# Tuning a minibinder against NADH-quinone oxidoreductase subunit C

The starting design is a 90-residue helical minibinder that lays its first two helices against NADH-quinone oxidoreductase subunit C from an Acidobacteriota bacterium.

Target sequence (possibly one domain of the protein): MTPREIEALLKERFGDRIPESRLDGLCSWSLVDPAAILEVARFVHDDEKLKMDHLELLGGVDYKDRIEVVYVVNSLTYHHRYTLKCRLPRDNPRIRTVESVWKVANWHEREAYDMFGIIFEGHSDLRRILCPDDWEGYPLRKDYTFPGKYHDMPV

Starting design: SKEKYVRNILLKFALEINEVQKNSDDLDEEEELILMIVYIQHPRKMRKLLLSGMSLEEAYDALKEFAKEKGVSEKIAKYIMEPVEKLKNQ

Backbone model:
Amino acid sequence: MTPREIEALLKERFGDRIPESRLDGLCSWSLVDPAAILEVARFVHDDEKLKMDHLELLGGVDYKDRIEVVYVVNSLTYHHRYTLKCRLPRDNPRIRTVESVWKVANWHEREAYDMFGIIFEGHSDLRRILCPDDWEGYPLRKDYTFPGKYHDMPV
Amino acid sequence: SKEKYVRNILLKFALEINEVQKNSDDLDEEEELILMIVYIQHPRKMRKLLLSGMSLEEAYDALKEFAKEKGVSEKIAKYIMEPVEKLKNQ
């Protein structure tokens, strides 16, 4: 399927929960209402025309006024690719886990939590994966300032 | 342990990415998205390469080749390469 066809199928199925898309860039994406992300993830994975069985990337982006969670999905059958994005507030970024749809999301969500402070609700083991447990702050937030040292050891 | 060593390198990498992205105010939102897609992939790729037995120098060189292969603008390519170069020069 082309990006136009994928977007049309998402809009047909989810309507207003897909409020915006951009298909003319290097990355074809749709915004998804964060409350619908698990439903949308299940749909793109299971639908016979989509078969988005590969989660290529899950991660955060800090745009200063908001945080977004980005999901790059593709089909190993159809070789088509699409991006889903969810906009979250910076001060309490929460979204439902999709680890039940793609197993690799378990590790990617831990990384996004560790780096951005995004809470993935229903995650089976949401804890830091790169930073030590006593690390303060989220290193990939644009307002993060590293104090220069951790426990007398340069990082 | 090998896992602790790799984790510490990836944390240093994340800190360099943070320093570079603070200076990305000249990027529009699509350019930011593309940059962060690549930045998210770098630590994950680095981890796989190091755990497979690749040396730190070889892993850095492989990331440079991966960044070149993305076919992005020269502006974006500059931001992609900066953290890799800073870490290699430490």

Helix 1 rests on the target's C-terminal loops, with binder L10, L11, L15 and I17 covering target L130, W135, F146 and L140. Helix 2 crosses the target's strands using L33, M36, I37 and I40. Salt bridges flank that nonpolar stretch, from binder E29, E30 and E32 at one end and R44 at the other.

All structures and outcomes here are computed, and none has been tested by experiment. Each step mutates the working design, meaning the best binder so far, and is compared with it.

## 1. E29→Y

E29→Y, at the start of helix 2, is predicted to be harmless but no help. The glutamate packs against target Y63, hydrogen-bonds to it through the backbone and forms a salt bridge with target R66. Tyrosine keeps only the packing, which suggests that the polar contacts are dispensable. E29 stays.

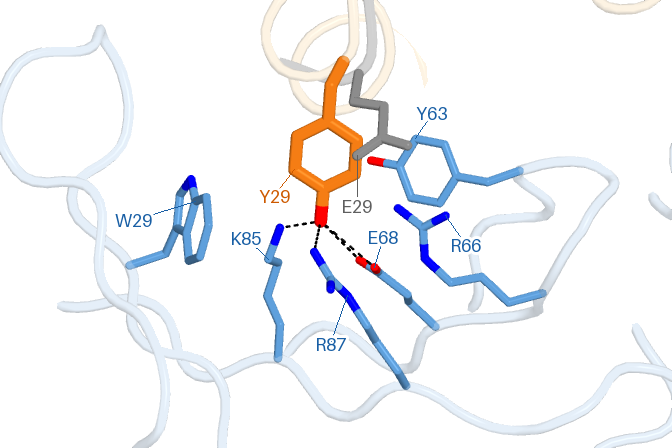
E29→Y near target Y63 and R66, with the old side chain in gray, the new one in orange and target residues in blue. Each close-up shows one of several predicted models, with close polar atoms joined by dashes; only those that persist from model to model count as bonds in the text.

## 2. E29→P

With E29→P, the design scores level with the working design. Proline gives up the salt bridge to target R66 but retains both kinds of contact with target Y63, while binder E30 gains packing on target W29. A helix's first turn often accommodates proline, which may explain the tolerance. The mutation is not kept.

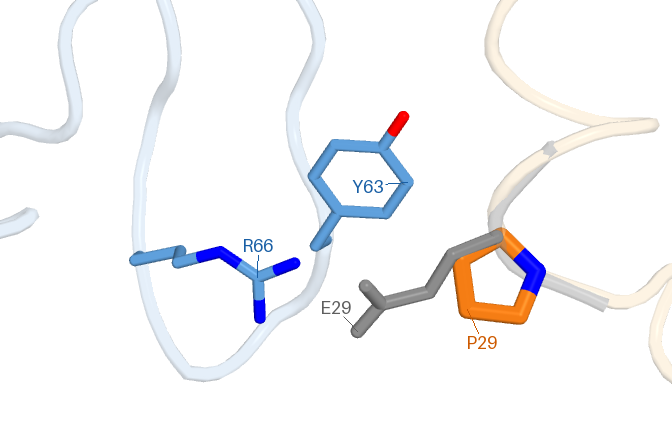
E29→P beside target Y63 and R66.

## 3. E29→W

E29→W is predicted to destabilize the complex. The tryptophan leaves target Y63 and R66 to lie against target R22 and W29, and binder E30 loses its packing and salt bridge with that arginine. Since losing the R66 pairing was tolerated before, the likelier problem is a bulky ring displacing its neighbor's contacts. E29 remains.

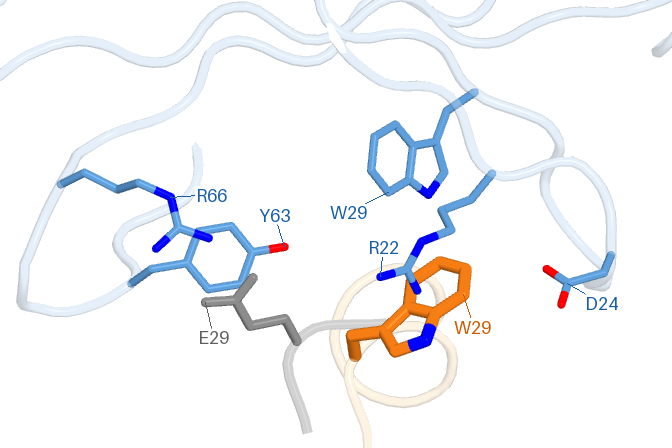
E29→W with target R22, W29, Y63 and R66.

## 4. D25→W

D25→W, in the loop between helices 1 and 2, leaves predicted binding essentially unchanged. The aspartate's salt bridge to target K64 disappears, and tryptophan finds no lasting partner, although binder L11 picks up target M153. The charge pair seems to add little, perhaps because water competes for it. D25 is retained.

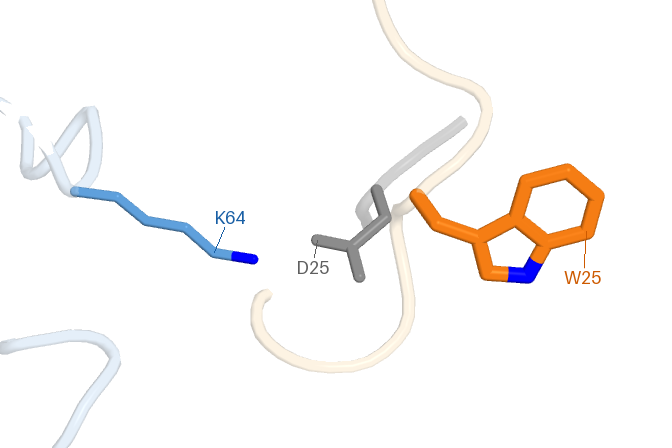
D25→W near target K64.

## 5. I40→Q and K70→E

Together, I40→Q in helix 2 and K70→E in a binder loop are predicted to stabilize the complex. Isoleucine packs on target L57 and G59. Glutamine lies against target G59 and F116 and adds a hydrogen bond to the backbone of target G60. Nearby, binder I37 gains target V70 and V72, and binder Q41 hydrogen-bonds to target E56.

Glycines leave a strand's backbone accessible, so an amide plausibly suits this spot. Binder position 70 makes no steady contact in either form, but the mutations are not tested separately, so neither can take the credit alone. Both enter the working design.

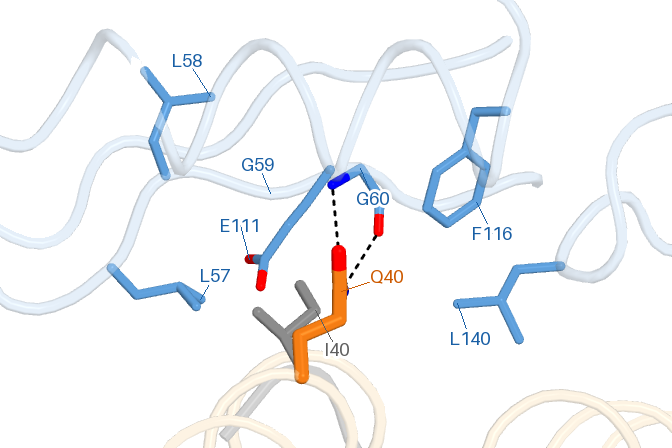
I40→Q among target L57, G59, G60 and F116.

## 6. L33→M

L33→M, on the binding face of helix 2, is predicted to be neutral. Leucine now sits against target W29, V70 and K85, and methionine holds on to V70 and K85. Binder E30 meanwhile trades its hydrogen bond to target W29 for contacts around target L26. A flexible hydrophobic chain of similar size appears to be an adequate substitute, but L33 stays.

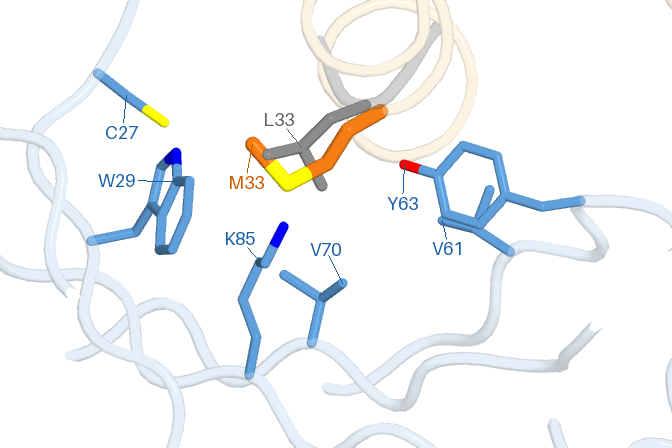
L33→M facing target W29, V70 and K85.

## 7. K12→Y and L33→K

The design carrying K12→Y and L33→K is expected to be a weaker binder. In helix 1, tyrosine keeps a hydrogen bond to target Y150 and packing on M153, exchanging its packing on Y150 for P154. Lysine at 33 only grazes the site that leucine filled, and binder I37 loses target V72. Putting a positive charge on a largely nonpolar patch beside target K85 is a plausible cause, though the tyrosine may contribute. Both are dropped.

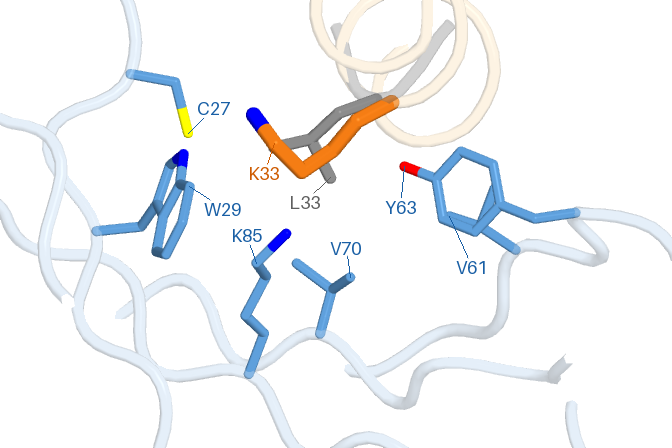
L33→K with target C27, W29, V70 and K85.

## 8. L33→I

L33→I scores below the working design. Isoleucine merely brushes target V70 and K85 and no longer packs on target W29. Binder I37 also loses target V70, and binder Q41 loses its hydrogen bond to target E56. Hydrophobicity alone is apparently insufficient: isoleucine branches next to the backbone and probably cannot fill the space as leucine or methionine does. L33 is kept.

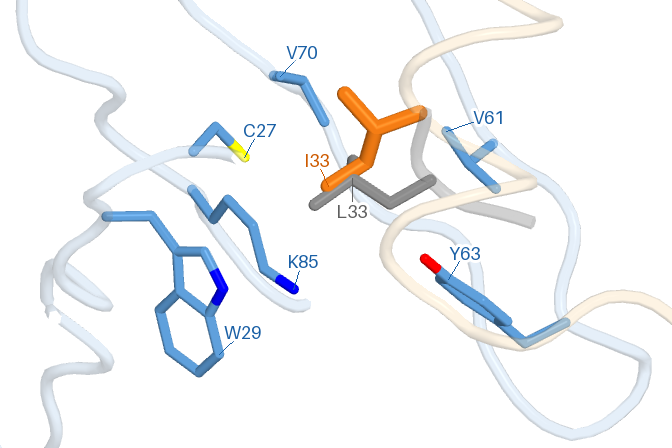
L33→I near target W29, Y63, V70 and K85.

## 9. K4→R

Near the start of helix 1, K4→R makes no appreciable difference to predicted binding. Neither side chain holds a steady contact with the target, and the charge is preserved, so there is little for this swap to alter. It is not carried forward.

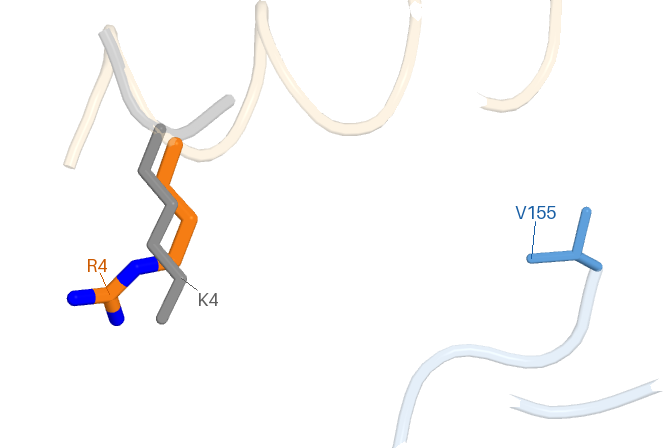
K4→R with target V155.

## 10. L33→F and L87→Q

Combining L33→F with L87→Q is predicted to be harmful. Phenylalanine keeps leucine's partners and adds target C27 and T83. In helix 4, glutamine loses the faint contact that L87 had with target Y150. These contacts do not explain the decline. The ring may fit awkwardly, or losing L87 may unsettle the binder's own packing, and the pair is set aside.

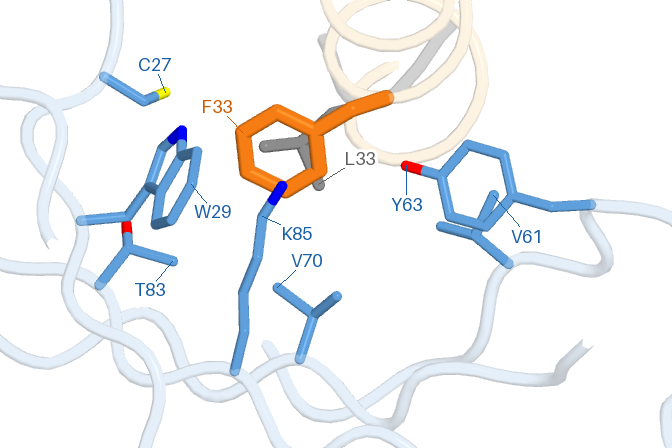
L33→F among target C27, W29, V70, T83 and K85.

## 11. I34→F

With I34→F in helix 2, the design is predicted to bind more tightly. Isoleucine packs only on target L26, whereas phenylalanine spans both L26 and C27. Binder R44 also gains packing on target E111, while a few contacts lapse, including binder L33 with target K85. The broad ring probably covers this hydrophobic loop more completely. F34 joins Q40 and E70 in the working design.

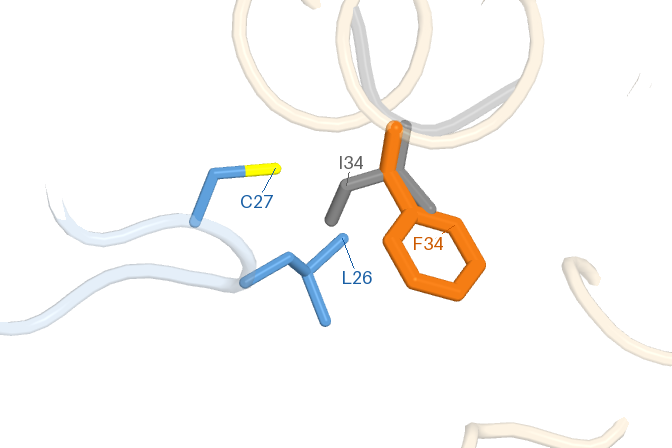
I34→F against target L26 and C27.

## 12. E30→V and R47→Y

E30→V and R47→Y, both in helix 2, are together predicted to destabilize the complex. Valine still touches target R22 but cannot form glutamate's salt bridge to it, and the contacts with target W29 vanish. Tyrosine packs on target W107, which arginine only skims. Binder F34 also loses target C27. The missing charge pair could matter, but this step cannot separate the mutations, and neither is adopted.

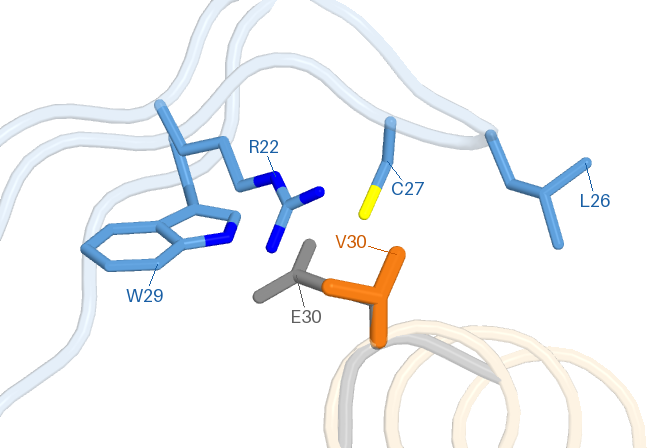
E30→V beside target R22, L26, C27 and W29.

## 13. E30→D

E30→D is predicted to be harmless, with no gain. The shorter aspartate preserves the packing and salt bridge with target R22, and exchanges the contacts with target W29 for a hydrogen bond to the backbone of target L26. Either acid therefore seems able to serve here. E30 stays.

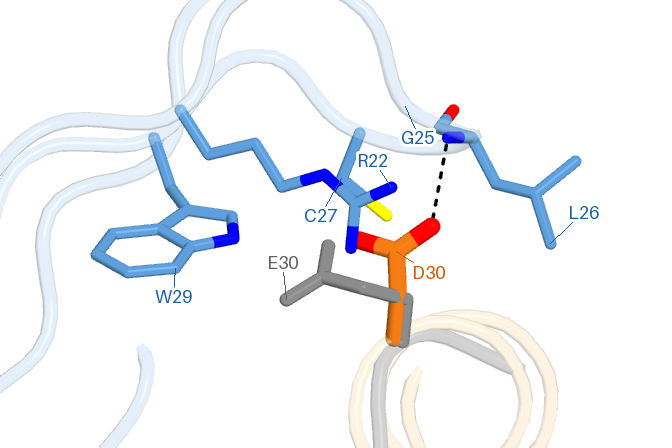
E30→D with target R22, L26 and W29.

## 14. R47→Y

On its own, R47→Y scores below the working design. This time tyrosine, like arginine, makes only glancing contact with target W107, and far away binder L11 loses target C131 and M153. The local contacts offer no clear explanation. Still, this mutation could account for the decline in step 12, so E30→V cannot be assumed harmful. R47 is retained.

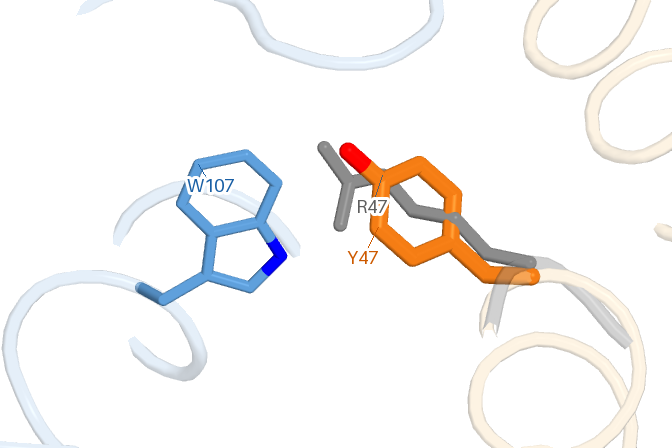
R47→Y next to target W107.

## 15. L33→D and F34→W

With L33→D and F34→W, the design is expected to be a much weaker binder. Aspartate hydrogen-bonds to target Y63 and pairs with target K85, but it gives up leucine's packing on target C27, W29 and V70 and sits near the like charge of target E68. Tryptophan loses phenylalanine's hold on target L26 and C27 and finds no replacement. The new polar contacts probably cannot repay the loss of adjacent hydrophobic anchors, though each mutation's share is unknown. Both are discarded.

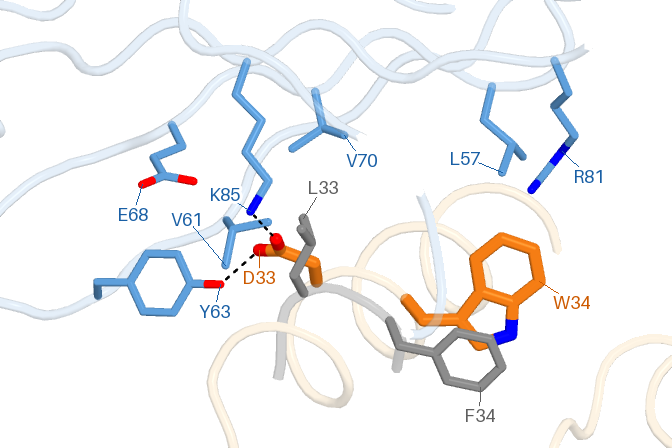
L33→D and F34→W with target Y63, E68, V70 and K85.

## 16. L15→M

L15→M in helix 1 scores about even with the working design. Methionine maintains the packing on target F146 and also reaches target H151, while binder R7 and K12 gain hydrogen bonds to the target's backbone. Leucine may already supply what this spot needs, since the additions bring no predicted benefit. L15 stays.

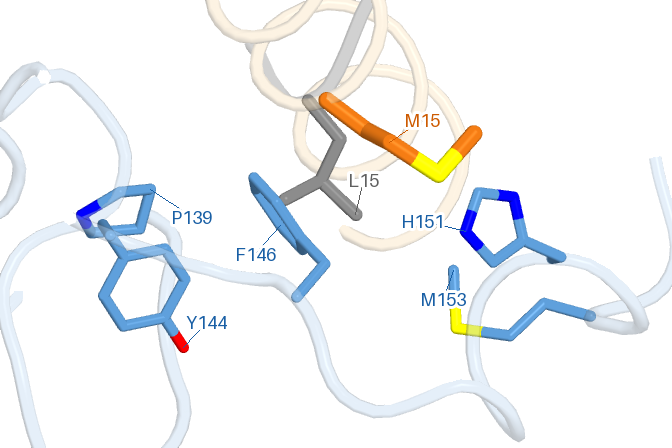
L15→M near target F146 and H151.

## 17. R47→V

The R47→V variant is predicted to bind more weakly. Valine loses even the light touch on target W107, and binder R44 stops packing on target E111. Both tyrosine and valine fare worse here, so arginine's charge or its support of the helix may matter more than its sparse contacts suggest. R47 remains.

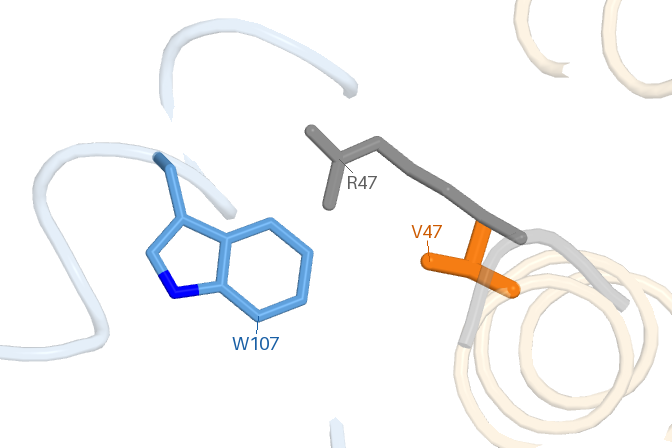
R47→V near target W107.

## 18. K22→R

K22→R, at the end of helix 1, has no clear effect on predicted binding. Arginine keeps the hydrogen bond to the backbone of target Y144 and replaces packing on target K142 with a hydrogen bond to its backbone. Both long, basic side chains appear suited to this loop, and K22 is left in place.

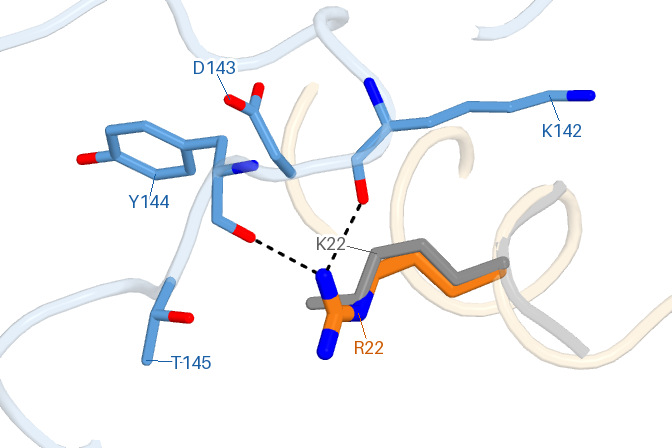
K22→R alongside target K142 and Y144.

## What this target wants from a binder

The best design is the one from step 11, carrying I34→F, I40→Q and K70→E. It is predicted to bind far more tightly than the starting design, with a confidently modelled interface.

Final design: SKEKYVRNILLKFALEINEVQKNSDDLDEEEELFLMIVYQQHPRKMRKLLLSGMSLEEAYDALKEFAKEEGVSEKIAKYIMEPVEKLKNQ

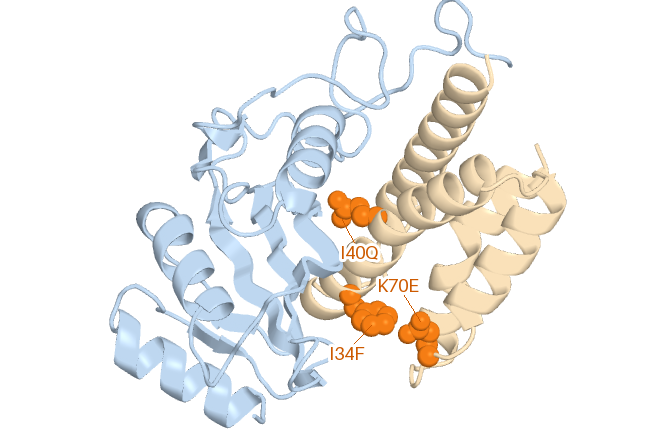
The final complex, with the target in pale blue, the binder in pale orange and the changed side chains as orange spheres.

The predictions favor a well-fitted hydrophobic face on helix 2: leucine or methionine at binder position 33 near target V70, and phenylalanine at 34 over target L26 and C27. Binder M36 and I37, never varied, extend that face. The favored design then turns polar, with Q40 reaching the backbone of target G60, although its benefit is seen only alongside E70. Binder R44 ties this end to target H108 and E111.

On helix 1, the model places nonpolar L10, L11, L15 and I17 on the target's loops, while N18, Q21 and K22 hydrogen-bond to their backbone. Methionine serves equally at 15, as does arginine at 22. Either acid at binder position 30 pairs with target R22, whereas the salt bridges from binder D25 and E29 appear optional.

The predictions argue against tryptophan at binder position 29, isoleucine at 33, and tyrosine or valine in place of R47. Charged residues or phenylalanine at 33 and tryptophan at 34 are also suspect, though they appear only in paired mutations. Throughout, a side chain's fit seems to count for more than how many neighbors it touches.